# Ranking minibinder variants against a bacterial DNA-binding protein

The target is a DNA-binding protein from Pseudomonadota, or possibly one domain of it.

Target sequence: MKKYTELDRIIMEKIGVTPIPFHLLFSHDDIPAECKKIAMKEGKSEPFRILDRRLQALRKAGNIRSTSKGWVRT

Starting binder: SLEEARRIARRLFQEEPEVARTARELVRRVRRGELLPSEAEVRMFSLVEKVLREKGVRLSKPFKLIIAAAILAEAQAEAEAEEAASQ

A model of the two together, with the target as the first chain:
Amino acid sequence: MKKYTELDRIIMEKIGVTPIPFHLLFSHDDIPAECKKIAMKEGKSEPFRILDRRLQALRKAGNIRSTSKGWVRT
Amino acid sequence: SLEEARRIARRLFQEEPEVARTARELVRRVRRGELLPSEAEVRMFSLVEKVLREKGVRLSKPFKLIIAAAILAEAQAEAEAEEAASQ
């Protein structure tokens, strides 16, 4: 969906070869800001859940994988 | 700060039975491959928000996420120590 394109782009910029855990991803200014914008449009109260859903979608698409230390690019 | 988050996490882990029990279960599931580490963080955060709200403590969401991760780290260290002791 095009409505998540900017958030997904920002996420992929932050995730590389060095593992980054969920709580550090949400500590960047631009990720929480984009999550808040989407949550507002969807009537959701918890922006961090938007981030979780997009990480799962990117994982299922094969773009990222979960490790014990965090998210990495596939 | 990370040190402040660790102190709060240790206190919650030591003093709140629901927090400790939940953290141990989430860590167990992650170690078994039944749950992703980030999913454990999200679940622990929800409980941290509930417990801190009940105590009347107001902290930023990013800081509470760091506390949740630190609580899971406490449970992980406990599980590793128990495993080492049983070898």

All structures and effects on binding described here are computed predictions, not measurements.

## Step 1: p.Phe45Arg

Phe45, on binder helix 3, rests against target Phe48. The variant p.Phe45Arg gives a large loss of predicted affinity, so the starting design remains the baseline. No reliable complex emerges. Arginine probably brings charge to a spot that prefers a nonpolar partner.

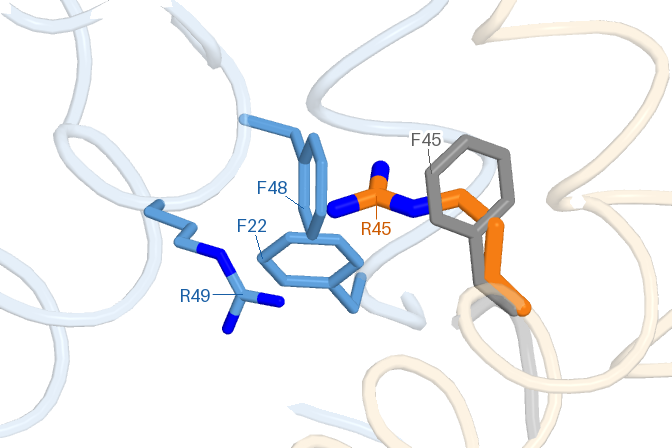
The edit p.Phe45Arg overlaid on the baseline pose, with the old side chain gray, the new one orange, and target Phe22, Phe48 and Arg49 blue. In every panel, a dashed line is a polar contact in that particular model; the text goes by what most predictions agree on, which may be fewer bonds.

## Step 2: p.Ser38Ala

Ser38, also on helix 3, sits against target Phe22 and Trp71. Introducing p.Ser38Ala is predicted to lower binding sharply, and the binder's placement becomes uncertain. Only a hydroxyl is removed, which suggests that this small polar group matters despite its aromatic surroundings.

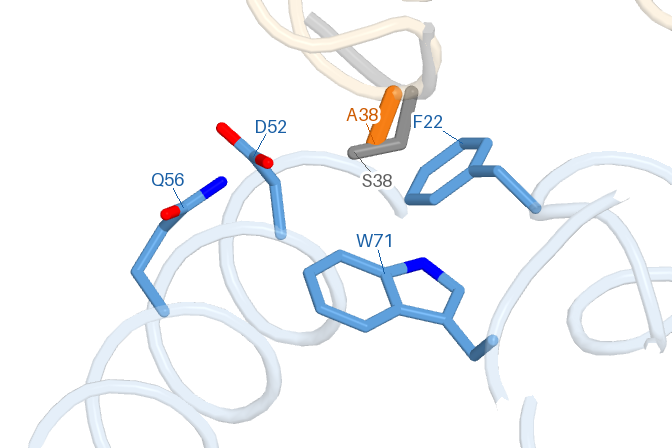
The edit p.Ser38Ala overlaid on the baseline pose, with target Phe22, Asp52, Gln56 and Trp71.

## Step 3: p.Glu41Tyr + p.Leu65Phe

Glu41 on helix 3 hydrogen-bonds to both the backbone and side chain of target His23, while Leu65 on helix 4 touches target Phe22, His23 and Phe26. The p.Glu41Tyr + p.Leu65Phe variant loses much of its predicted affinity and has no convincing docking. Lost hydrogen bonds or crowding by the new rings could be responsible.

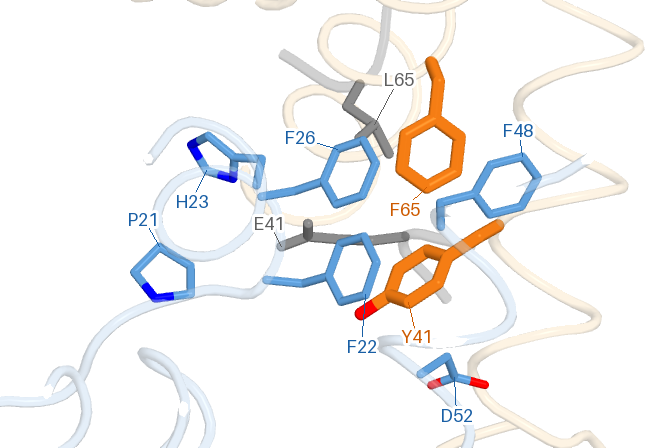
The edits p.Glu41Tyr + p.Leu65Phe, with target residues including Phe22, His23 and Phe26.

## Step 4: p.Leu65Trp

Here binder Leu65 changes alone, beside target Phe22, His23 and Phe26. With p.Leu65Trp in place, the target is predicted to be engaged less well than by the baseline. The pose is too uncertain to read contacts from, but an indole may be too large for this aromatic patch.

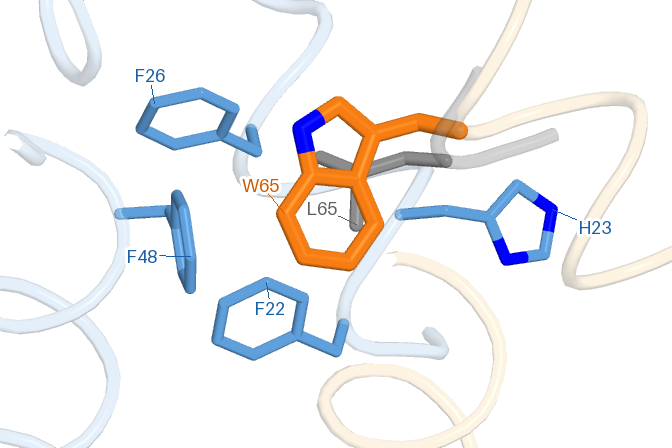
The edit p.Leu65Trp, with target Phe22, His23, Phe26 and Phe48.

## Step 5: p.Glu39Arg

Glu39 on helix 3 only grazes target Gln56. The variant p.Glu39Arg gives a gain in predicted affinity and becomes the baseline. Arg39 forms a salt bridge with target Asp52 and lies against Gln56. The likely benefit comes from replacing a negative charge near the aspartate with a complementary one.

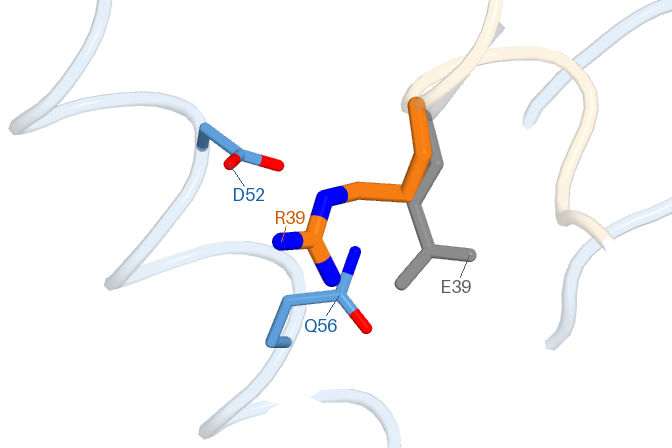
The edit p.Glu39Arg, with target Asp52 and Gln56.

## Step 6: p.Leu65Ala

In the new baseline, binder Leu65 contacts target Phe22 and Phe26. Introducing p.Leu65Ala is predicted to raise binding greatly, and it is carried forward with Arg39.

Ala65 touches target His23, while binder Ser38 gives up its contact with target Phe22 and gains a hydrogen bond to target Trp71. My reading is that leucine props the surfaces apart, whereas a methyl group lets the binder settle. That would fit the poor showing of larger residues here.

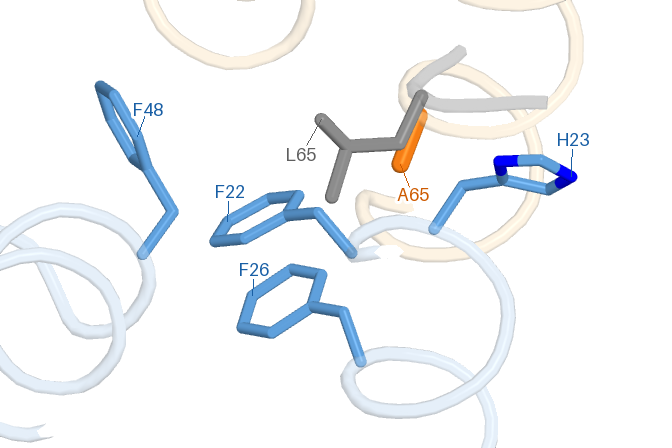
The edit p.Leu65Ala, with target Phe22, His23, Phe26 and Phe48.

## Step 7: p.Arg39Lys + p.Ala65Leu

Binder Arg39 pairs with target Asp52, and binder Ala65 meets target His23. The p.Arg39Lys + p.Ala65Leu variant loses a great deal of predicted affinity. Lys39 keeps the salt bridge, and Leu65 reaches target Phe22, His23 and Phe26, but binder Ser38 loses its hydrogen bond to Trp71. Given step 6, leucine is the likelier cause, although lysine is not tested alone.

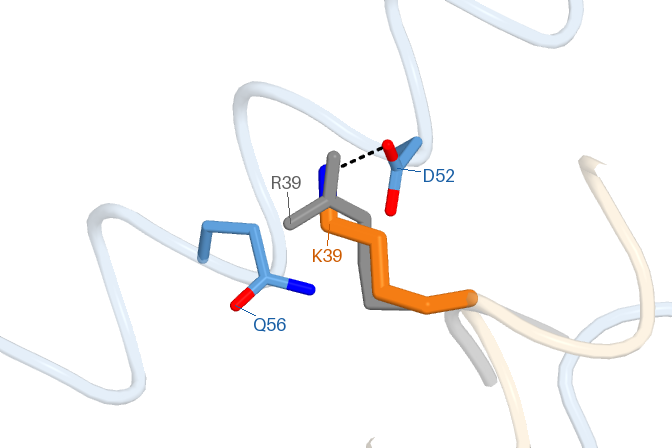
The edit p.Arg39Lys, with target Asp52 and Gln56.

## Step 8: p.Ser46Arg

Ser46 on helix 3 hydrogen-bonds to target Arg49. With p.Ser46Arg in place, modelled binding is weaker than the baseline's. The new arginine leans on target Phe48 but lies close to Arg49, so a hydrogen bond is apparently exchanged for charge repulsion.

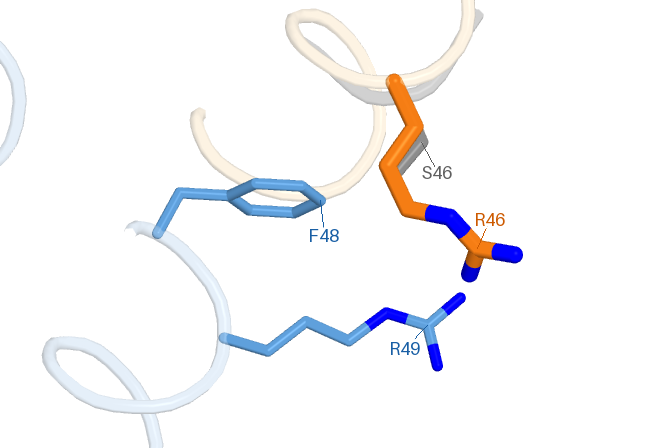
The edit p.Ser46Arg, with target Phe48 and Arg49.

## Step 9: p.Arg39Tyr

Binder Arg39 bridges to target Asp52 and touches Gln56. The variant p.Arg39Tyr shows a steep drop in predicted affinity, with no dependable binding mode. Tyrosine offers bulk but no positive charge, so the missing salt bridge is the natural explanation.

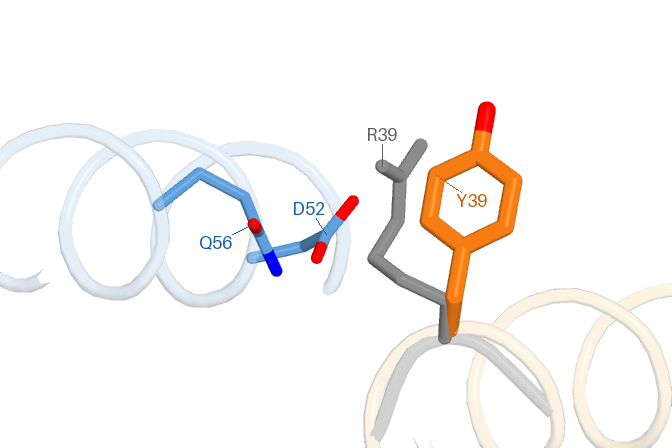
The edit p.Arg39Tyr overlaid on the baseline pose, with target Asp52 and Gln56.

## Step 10: p.Arg39Leu + p.Ala69Tyr

Binder Arg39, the partner of target Asp52, changes together with Ala69, which meets target His23 from helix 4. Introducing p.Arg39Leu + p.Ala69Tyr is expected to lower binding severely, and the complex is poorly defined. Leucine cannot form the salt bridge, and tyrosine may crowd His23, but their effects cannot be separated.

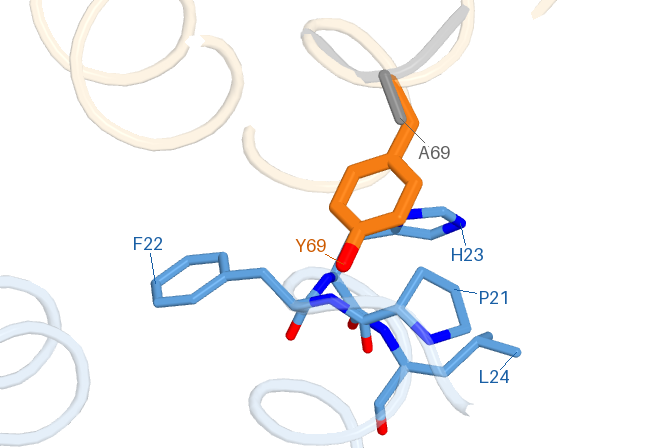
The edit p.Ala69Tyr overlaid on the baseline pose, with target Pro21, Phe22, His23 and Leu24.

## Step 11: p.Val42Leu

Val42 on helix 3 nestles among target Phe22, Phe48 and Asp52. The p.Val42Leu variant loses predicted affinity by a wide margin. Leu42 keeps Phe48 and Asp52 but leaves Phe22, and binder Ser38 and Ser46 lose their hydrogen bonds to target Trp71 and Arg49. The longer side chain seems to change how the whole helix sits.

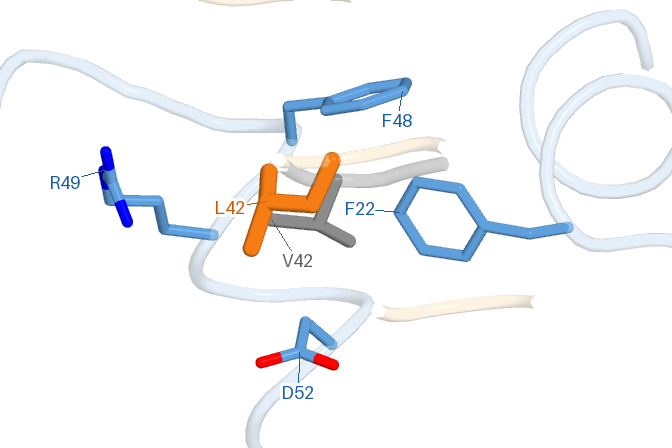
The edit p.Val42Leu, with target Phe22, Phe48, Arg49 and Asp52.

## Step 12: p.Ser38Asp + p.Val42Ala

Binder Ser38 hydrogen-bonds to target Trp71, and binder Val42 contacts target Phe22, Phe48 and Asp52. With p.Ser38Asp + p.Val42Ala in place, predicted engagement is far poorer than the baseline's, and no trustworthy pose results. The new aspartate may be repelled by target Asp52, while alanine probably leaves a gap.

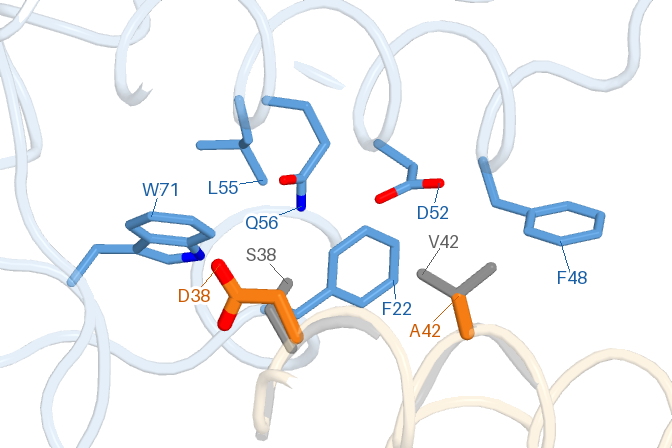
The edits p.Ser38Asp + p.Val42Ala overlaid on the baseline pose, with target residues including Phe22, Phe48, Asp52 and Trp71.

## Step 13: p.Lys61Arg + p.Ala65Met

On helix 4, Lys61 forms a salt bridge with target Glu46, and Ala65 touches target His23. The variant p.Lys61Arg + p.Ala65Met brings a large loss of computed affinity.

Arg61 trades the salt bridge for a hydrogen bond to the backbone of target Ser45. Met65 spreads over target Phe22, His23, Phe26 and Phe48, and binder Ser38 again loses its hydrogen bond. This resembles the effect of Leu65, although the lost ion pair may also contribute.

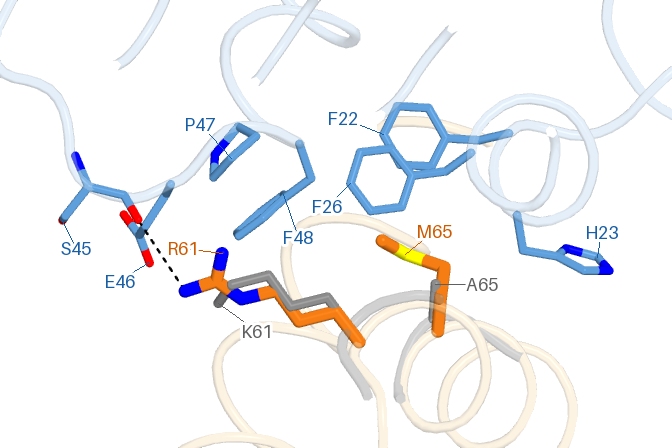
The edits p.Lys61Arg + p.Ala65Met, with target residues including Phe22, His23, Phe26, Ser45 and Glu46.

## Step 14: p.Ser46Tyr + p.Pro62Trp

Binder Ser46 hydrogen-bonds to target Arg49, while Pro62 on helix 4 just brushes target Phe26 and Ser27. Introducing p.Ser46Tyr + p.Pro62Trp is predicted to lower binding greatly.

Tyr46 lies against Arg49 without the hydrogen bond, and Trp62 meets Ser27. Binder Ala65 shifts from target His23 to Phe48, and binder Ser38 loses its bond to Trp71, suggesting that the added bulk displaces the binder.

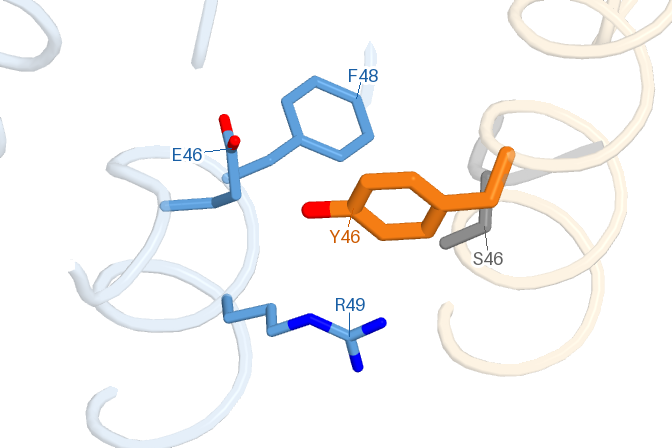
The edit p.Ser46Tyr, with target Glu46, Phe48 and Arg49.

## Step 15: p.Arg39Leu + p.Glu41Tyr

Binder Arg39 and Glu41 make polar links to target Asp52 and His23, respectively. The p.Arg39Leu + p.Glu41Tyr variant loses much of its predicted affinity and cannot be placed reliably. Removing both charged anchors probably costs more than new nonpolar surface can repay.

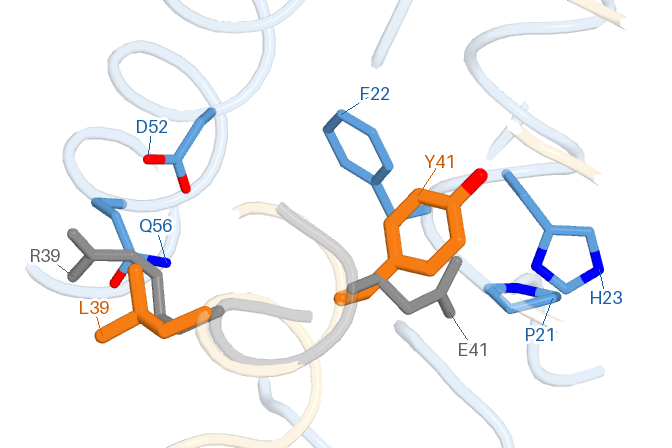
The edits p.Arg39Leu + p.Glu41Tyr overlaid on the baseline pose, with target residues including His23, Asp52 and Gln56.

## Step 16: p.Val42Ser + p.Glu49Arg

On helix 3, Val42 contacts target Phe22, Phe48 and Asp52, and Glu49 lies near the like-charged target Glu46. With p.Val42Ser + p.Glu49Arg in place, modelled binding falls far below the baseline's, and the docking is uncertain. The charge reversal looks sensible on paper, so I suspect the polar serine between two aromatic rings, though neither edit is isolated.

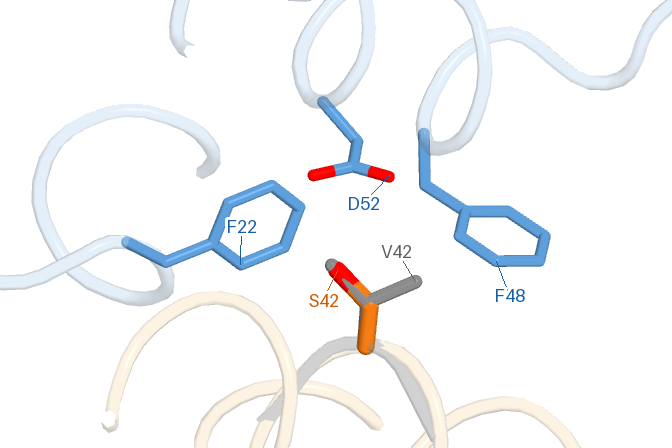
The edit p.Val42Ser overlaid on the baseline pose, with target Phe22, Phe48 and Asp52.

## Step 17: p.Phe45Leu + p.Ile66Phe

Binder Phe45 rests on target Phe48, while Ile66 on helix 4 hardly reaches target His23 and Ser27. The variant p.Phe45Leu + p.Ile66Phe gives a gain in predicted affinity, and both edits join the baseline.

Leu45 keeps the Phe48 contact, and Phe66 covers target His23, Leu24 and Ser27. Binder Glu49 and Lys61 also gain contacts with target Phe48 and Pro47, respectively. The new ring plausibly fills unused space, but the credit belongs to the pair.

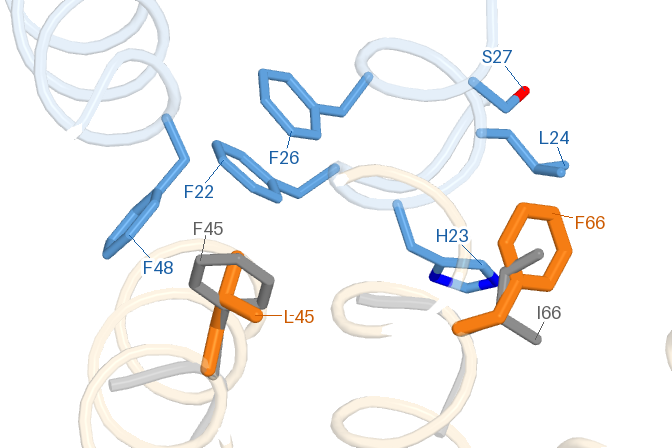
The edits p.Phe45Leu + p.Ile66Phe, with target residues including His23, Leu24, Ser27 and Phe48.

## Step 18: p.Glu49Lys + p.Ala69Thr

Binder Glu49 now touches target Phe48 while staying near Glu46, and binder Ala69 sits against target His23. Introducing p.Glu49Lys + p.Ala69Thr is predicted to lower binding sharply, so the baseline stands. Without a credible pose, the contacts cannot explain the loss. Branched threonine may crowd His23, or the glutamate may be more useful than its charge suggests.

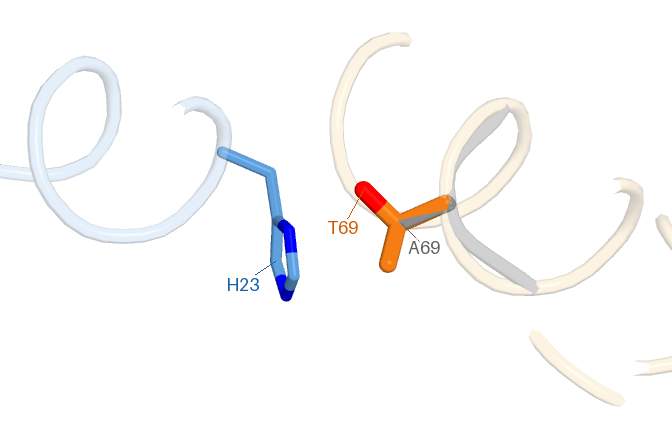
The edit p.Ala69Thr overlaid on the baseline pose, with target His23.

## What this target wants from a binder

The best-ranked design comes from step 17 and carries p.Glu39Arg + p.Phe45Leu + p.Leu65Ala + p.Ile66Phe. Its interface is confidently modelled, and it is predicted to bind far better than the starting design.

Final binder: SLEEARRIARRLFQEEPEVARTARELVRRVRRGELLPSRAEVRMLSLVEKVLREKGVRLSKPFKAFIAAAILAEAQAEAEAEEAASQ

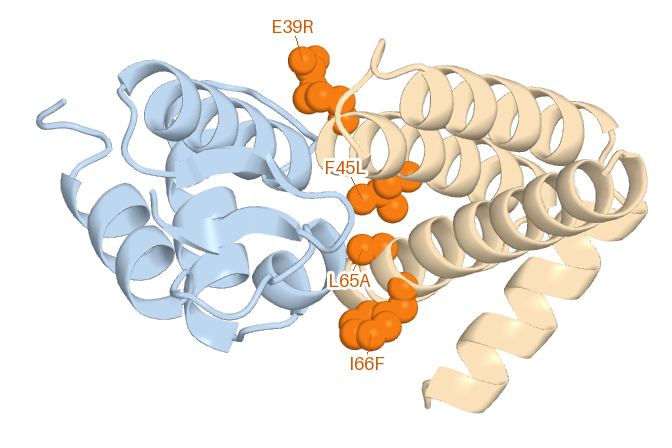
The final complex, with the target pale blue, the binder pale orange and side chains that differ from the start as orange spheres.

On binder helix 3, the predictions favor a nonpolar center: valine at 42 against target Phe22 and Phe48, and leucine or phenylalanine at 45 against Phe48. Around it they favor matched polar groups, namely Ser38 for target Trp71, Arg39 for target Asp52 and Ser46 for target Arg49. Binder Glu41 appears to anchor target His23, although it is only ever changed alongside another residue.

On helix 4, they favor alanine at 65 and, on the evidence of paired edits, alanine at 69 and phenylalanine at 66, all facing target His23.

They argue against extra bulk at binder positions 42, 46 and 65, arginine at 45, and removing the hydroxyl at 38 or the positive charge at 39. Both variants with a positive charge at 49 also rank poorly, though each carries a second edit. Above all, a side chain that touches more of this target can still lower predicted affinity, probably by unseating hydrogen bonds elsewhere.